The site on this helix-turn-helix transcriptional regulator from Blautia posed a mixed chemical problem: a binder had to cover aromatic and aliphatic side chains while accommodating the lysines, glutamines and exposed backbone around them.

Target sequence: MGKSPILKESERRICMILKAARVNAGFSQSQVGKVLQVSKSTVSRWERGETPVDEKTKYKLSILYQVDLEQLEFKNQKEK

Starting nanobody (VHH) sequence: EVQLVESGGGLVQAGGSLRLSCVASGIISSKNYMAWYRQPPGNERDWVATIIRGHTFYADSVKGRFTVSRDNAKNTLYLQMNSLEPEDTATYYCWDHNYKIWGQGTLVTVSS

All structures and effects on binding were computed, and none was measured. Numbering is sequential along each chain and follows no antibody scheme.

In the starting model, binder Tyr33 (CDR1) and His97 (CDR3) met target Phe27, while CDR2 lay against helical residues including target Val35 and Ile63. In the binder framework, Trp47 covered target Lys34 and Val35, Asp46 formed a salt bridge with that lysine, and Asp60 and Lys63 hydrogen-bonded to target Gln37. Each variant was made from, and compared with, the best design so far, the incumbent.

The variant combining Arg53Gln and Phe57Arg, both in CDR2, was classified as affinity-reducing in the prediction. Binder Phe57 had rested on target Val35 and Lys60, and Arg53 had grazed target Gln66; the variant could not be placed reliably. Arginine plausibly suited neither the nonpolar valine nor the positive lysine, although the two substitutions were not separated.

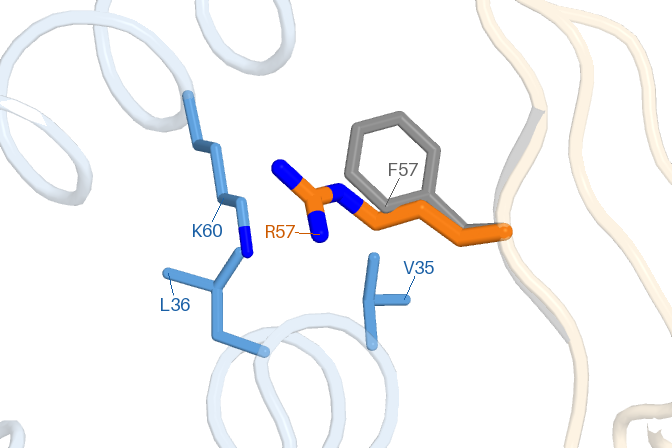
Phe57Arg, laid onto the earlier design's pose, with the old side chain gray, the new one orange and target Val35, Leu36 and Lys60 blue. The close-ups each come from a single predicted structure, whose polar contacts are dashed; the description keeps to bonds found in a majority of the models.

Variant Tyr33Phe, assessed against the target, showed a predicted loss in affinity. The CDR1 tyrosine had lain against target Phe27 and Leu64, and removing its hydroxyl left the binding mode uncertain. No hydrogen bond from that hydroxyl to the target had been seen, so the contacts did not explain the loss.

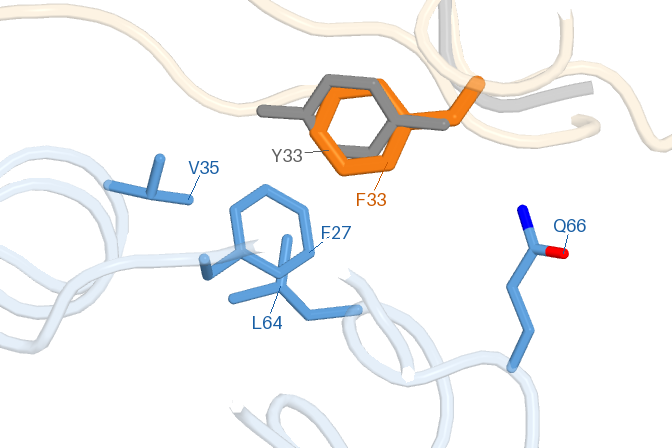
Tyr33Phe beside target Phe27, Val35, Leu64 and Gln66.

With Tyr33Met and His97Leu, the nanobody was modelled to bind less strongly than the incumbent. Binder His97 had hydrogen-bonded to the backbone of target Ala25 and fitted along Ala25, Gly26 and Phe27. No dependable complex emerged. Leucine's side chain cannot make that bond, but losing the tyrosine ring from target Phe27 and Leu64 may also have mattered.

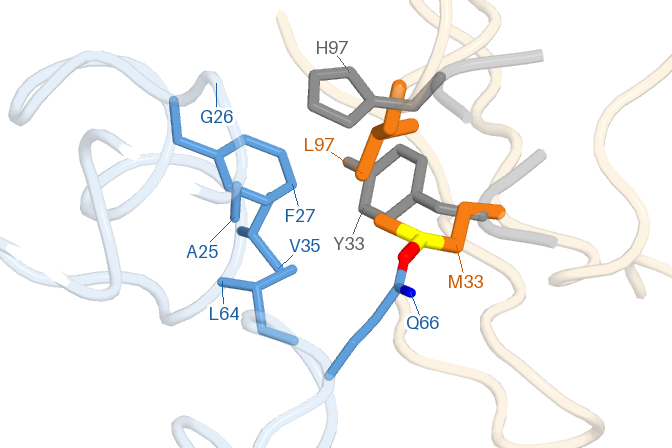
His97Leu and Tyr33Met with target Ala25, Gly26, Phe27, Val35, Leu64 and Gln66.

What Lys100Glu did to predicted binding was reduce it. This CDR3 lysine had only brushed target Ala25, yet the variant had no well-defined placement. So light a contact explained little, though the charge reversal may have been unfavorable against a lysine-rich target.

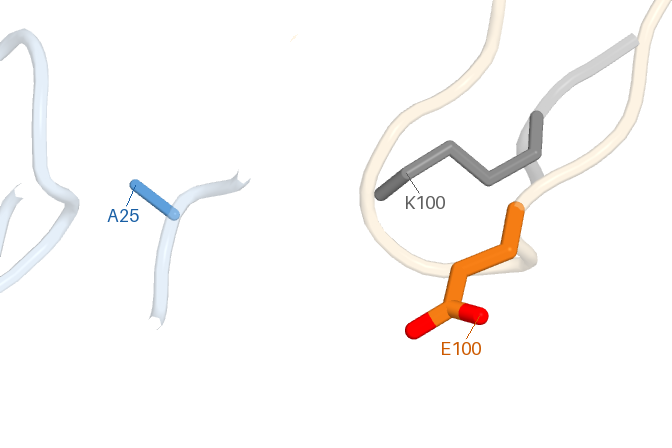
Lys100Glu near target Ala25.

Ile52Phe was flagged in the prediction as probably looser than the incumbent. The CDR2 isoleucine had nestled against target Ile63 and Gln66, whereas the phenylalanine variant could not be confidently positioned. A rigid, larger ring may have exceeded the available room.

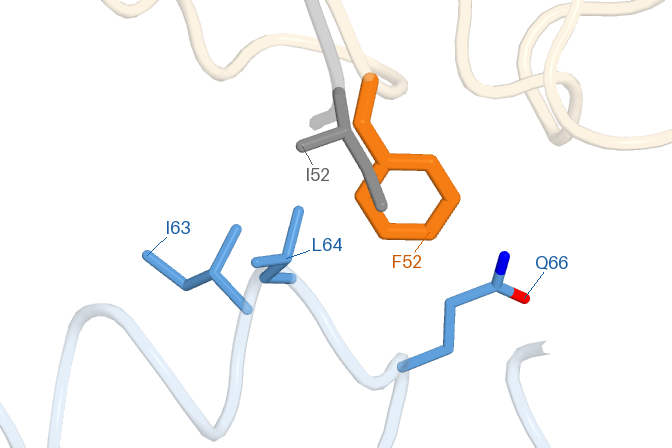
Ile52Phe with target Ile63, Leu64 and Gln66.

There was reason to expect that Lys31Arg with Tyr33Phe made binding weaker. In CDR1, Lys31 had skimmed target Gln66 and Tyr33 had met target Phe27 and Leu64; the new contacts could not be established. Tyr33Phe had already fared worse alone, and arginine evidently did not rescue it.

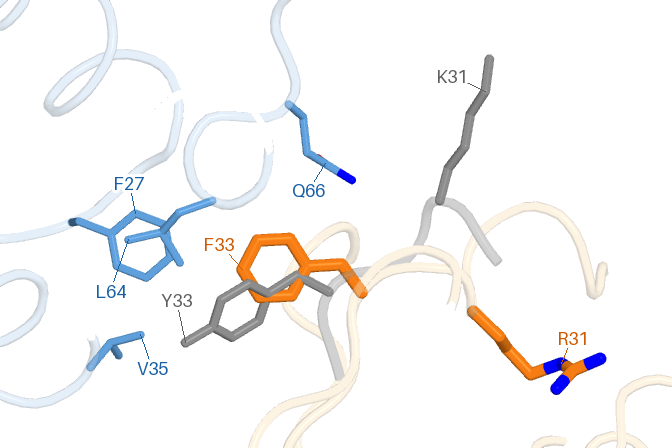
Lys31Arg and Tyr33Phe with target Phe27, Val35, Leu64 and Gln66.

The computed classification for His55Arg was affinity-reducing. The CDR2 histidine had leaned on target Tyr59 and Ile63, and the variant yielded no trustworthy arrangement. A compact ring probably suited this helical surface better than a long, charged chain.

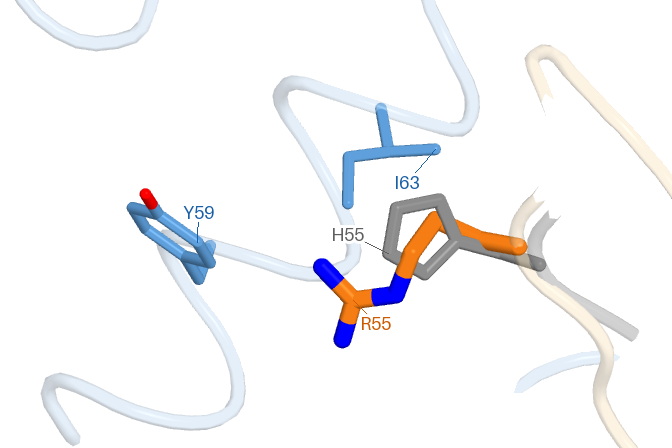
His55Arg beside target Tyr59 and Ile63.

Variant Ile52Val with Ala59Val, both in CDR2, showed a large predicted gain in affinity and became the incumbent. Binder Val52 kept the contact with target Gln66 but gave up Ile63, while Val59 just reached target Gln37, where alanine had made no steady contact. Binder Asp60 now hydrogen-bonded to that glutamine through its backbone, replacing its earlier bond. Redistributing nonpolar bulk may have seated the loop better, but neither substitution could be credited alone.

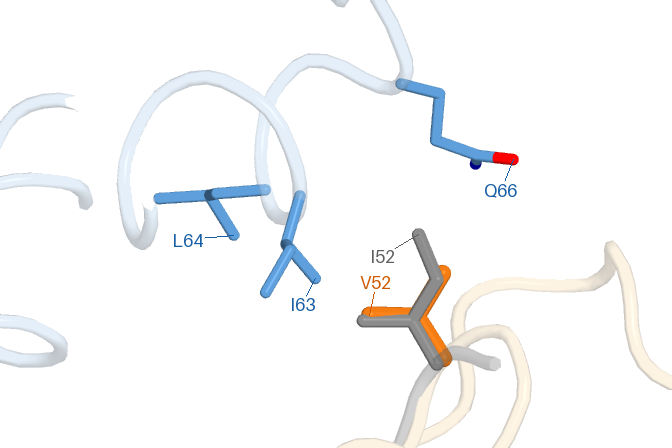
Ile52Val with target Ile63, Leu64 and Gln66.

Carrying Phe57Trp and Val59Ile, the nanobody was predicted to bind far less strongly than the incumbent. Tryptophan covered target Val35, Lys60 and Ile63, as phenylalanine had. Isoleucine lost the light touch on target Gln37, and binder Asp60 reverted from its backbone hydrogen bond to the earlier kind. Either larger side chain might have shifted CDR2.

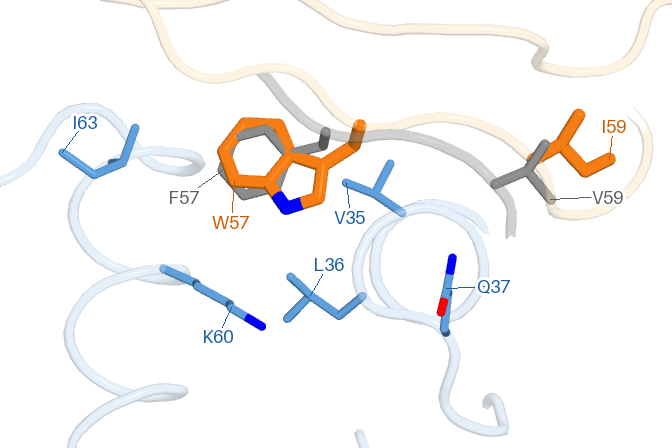
Phe57Trp and Val59Ile with target Val35, Leu36, Gln37, Lys60 and Ile63.

The effect of Arg53Leu on modelled binding was to reduce it sharply. The CDR2 arginine had made only glancing contact with target Gln66, yet leucine left no convincing complex. That contact hardly accounted for so large a loss; charge or polar reach may have mattered.

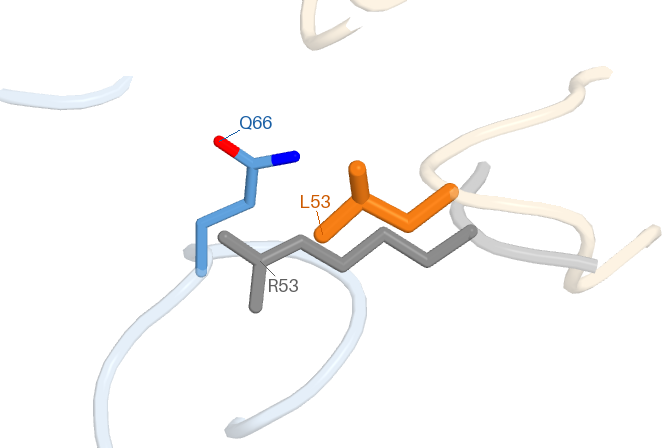
Arg53Leu near target Gln66.

The prediction flagged Tyr33Trp as probably much looser than the incumbent. Tryptophan retained the contacts with target Phe27 and Leu64, but the backbone hydrogen bond from binder Asp60 to target Gln37 disappeared. The bigger ring may have disturbed the fit elsewhere in the interface.

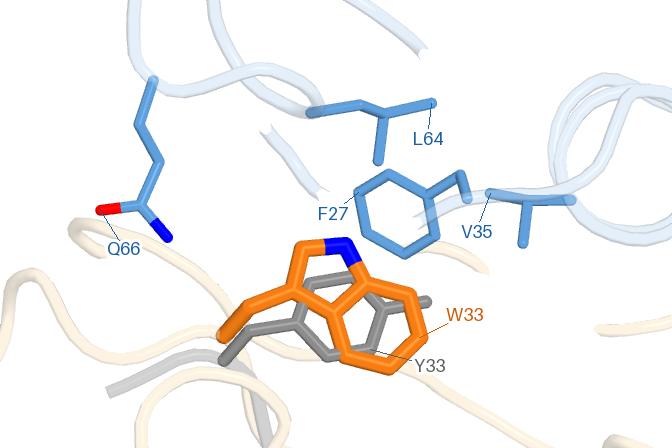
Tyr33Trp among target Phe27, Val35, Leu64 and Gln66.

His97Val was expected to make binding much weaker. Histidine had bonded to the backbone of target Ala25 and lain against Gly26 and Phe27; with valine, the nanobody's position was unresolved. This single substitution suggested that the target's exposed backbone needed a polar partner, consistent with the earlier leucine-containing variant.

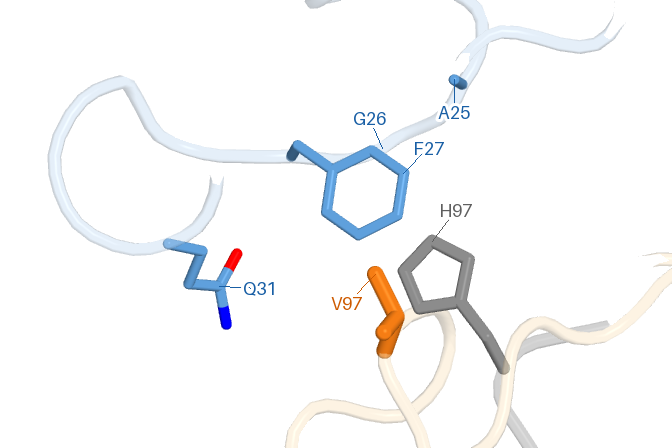
His97Val with target Ala25, Gly26, Phe27 and Gln31.

Val59Leu was classified by the prediction as affinity-enhancing and was carried forward. Like valine, leucine at this CDR2 position only grazed target Gln37, so the contacts did not explain the gain. Its longer shape, branched farther from the backbone, may have fitted the binder's own surroundings better.

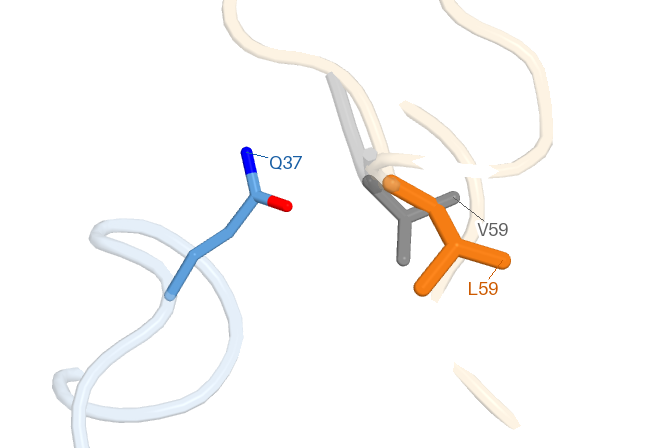
Val59Leu near target Gln37.

Variant Arg53Tyr showed a large computed loss in affinity. In the incumbent, arginine now sat against target Gln66, and tyrosine did likewise. Binder Tyr33 gained contact with that glutamine and a hydrogen bond to the backbone of target Leu64. However, binder His55 parted from target Tyr59, and binder Phe57 from target Leu64. The added contacts apparently did not compensate for the lost packing or positive charge.

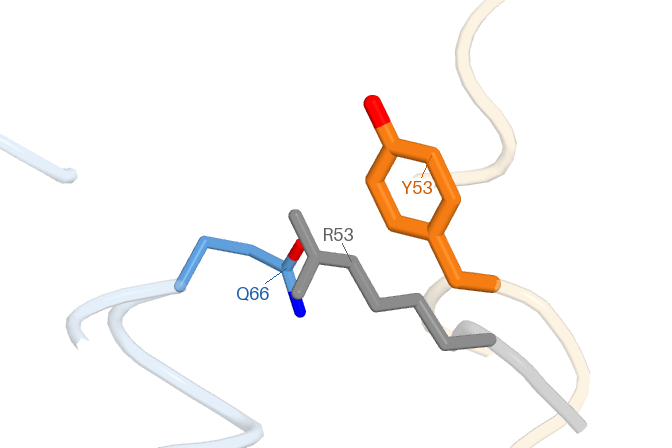
Arg53Tyr beside target Gln66.

The Lys31Pro variant was modelled to bind far less strongly than the incumbent. Proline lost the lysine's faint contact with target Gln66. Binder Tyr33 gained packing on that glutamine, binder Arg53 hydrogen-bonded to it, and binder Lys100 bonded to the backbone of target Gly26. The contacts of binder His55 with target Tyr59 and binder Phe57 with target Leu64 were again lost. Removing a charge or constraining CDR1 here may have outweighed the new bonds.

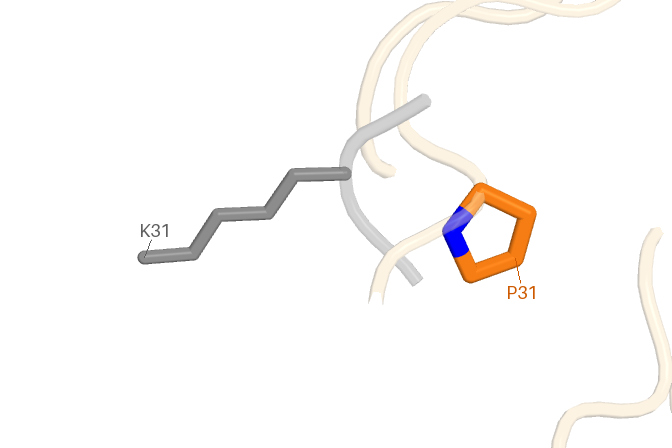
Lys31Pro, with the old binder laid onto the new pose and no target residue close enough to be drawn.

What Tyr33Pro did to predicted binding was improve it, and the variant became the incumbent. Proline kept the tyrosine's contact with target Phe27. The backbone of binder Lys31 gained a hydrogen bond to target Gln66, as did binder Arg53, and binder Lys100 bonded to the backbone of target Gly26. Binder His55 and Phe57 lost target Tyr59 and Leu64, respectively. Most of these shifts had also accompanied Lys31Pro, so they could not alone explain the gain. A compact ring at position 33 may have let the CDR1 backbone approach target Gln66.

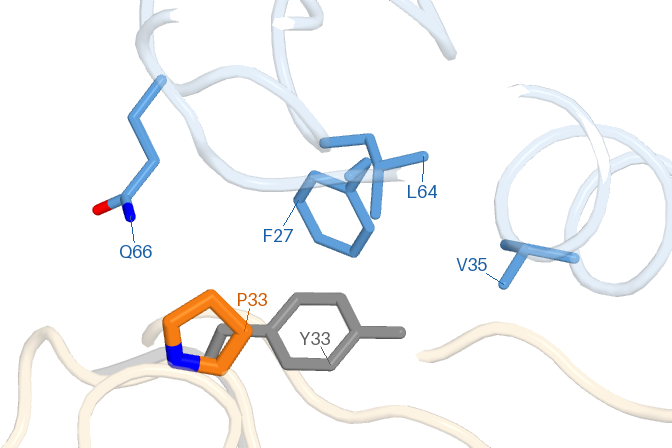
Tyr33Pro among target Phe27, Val35, Leu64 and Gln66.

The best design overall carried Tyr33Pro, Ile52Val and Ala59Leu, the last by way of valine. It had a confidently modelled interface and was predicted to bind far better than the start.

Final sequence: EVQLVESGGGLVQAGGSLRLSCVASGIISSKNPMAWYRQPPGNERDWVATIVRGHTFYLDSVKGRFTVSRDNAKNTLYLQMNSLEPEDTATYYCWDHNYKIWGQGTLVTVSS

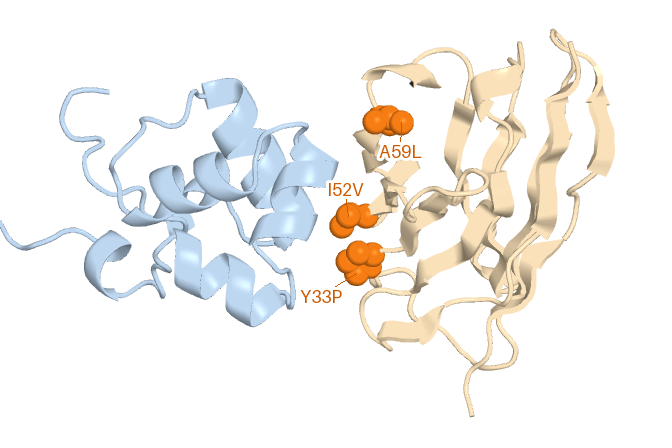
The whole final complex, with the target pale blue, the binder pale orange and the side chains that differ from the start as orange spheres.

The predictions favored modestly sized side chains over the target's nonpolar patch: binder Pro33 on target Phe27, binder Val52 on target Leu64 and Gln66, binder His55 on target Ile63, and binder Phe57 across target Val35, Lys60 and Ile63. Leucine was preferred at binder position 59 despite little direct contact. Around the patch they favored polar partners, with binder His97 and Lys100 bonding to the target backbone around Gly26, and binder Arg53 and the Lys31 backbone engaging target Gln66. Framework Asp46, Trp47 and Asp60 stayed against the target stretch from Lys34 to Gln37, but were never varied.

They disfavored aliphatic replacements for binder His97, loss of the positive side chains at 31, 53 and 100, arginine at 55, and phenylalanine at 52. At 33, both phenylalanine and tryptophan fared worse than tyrosine. Arginine and tryptophan at 57 also looked unpromising, although each was tried only alongside another substitution.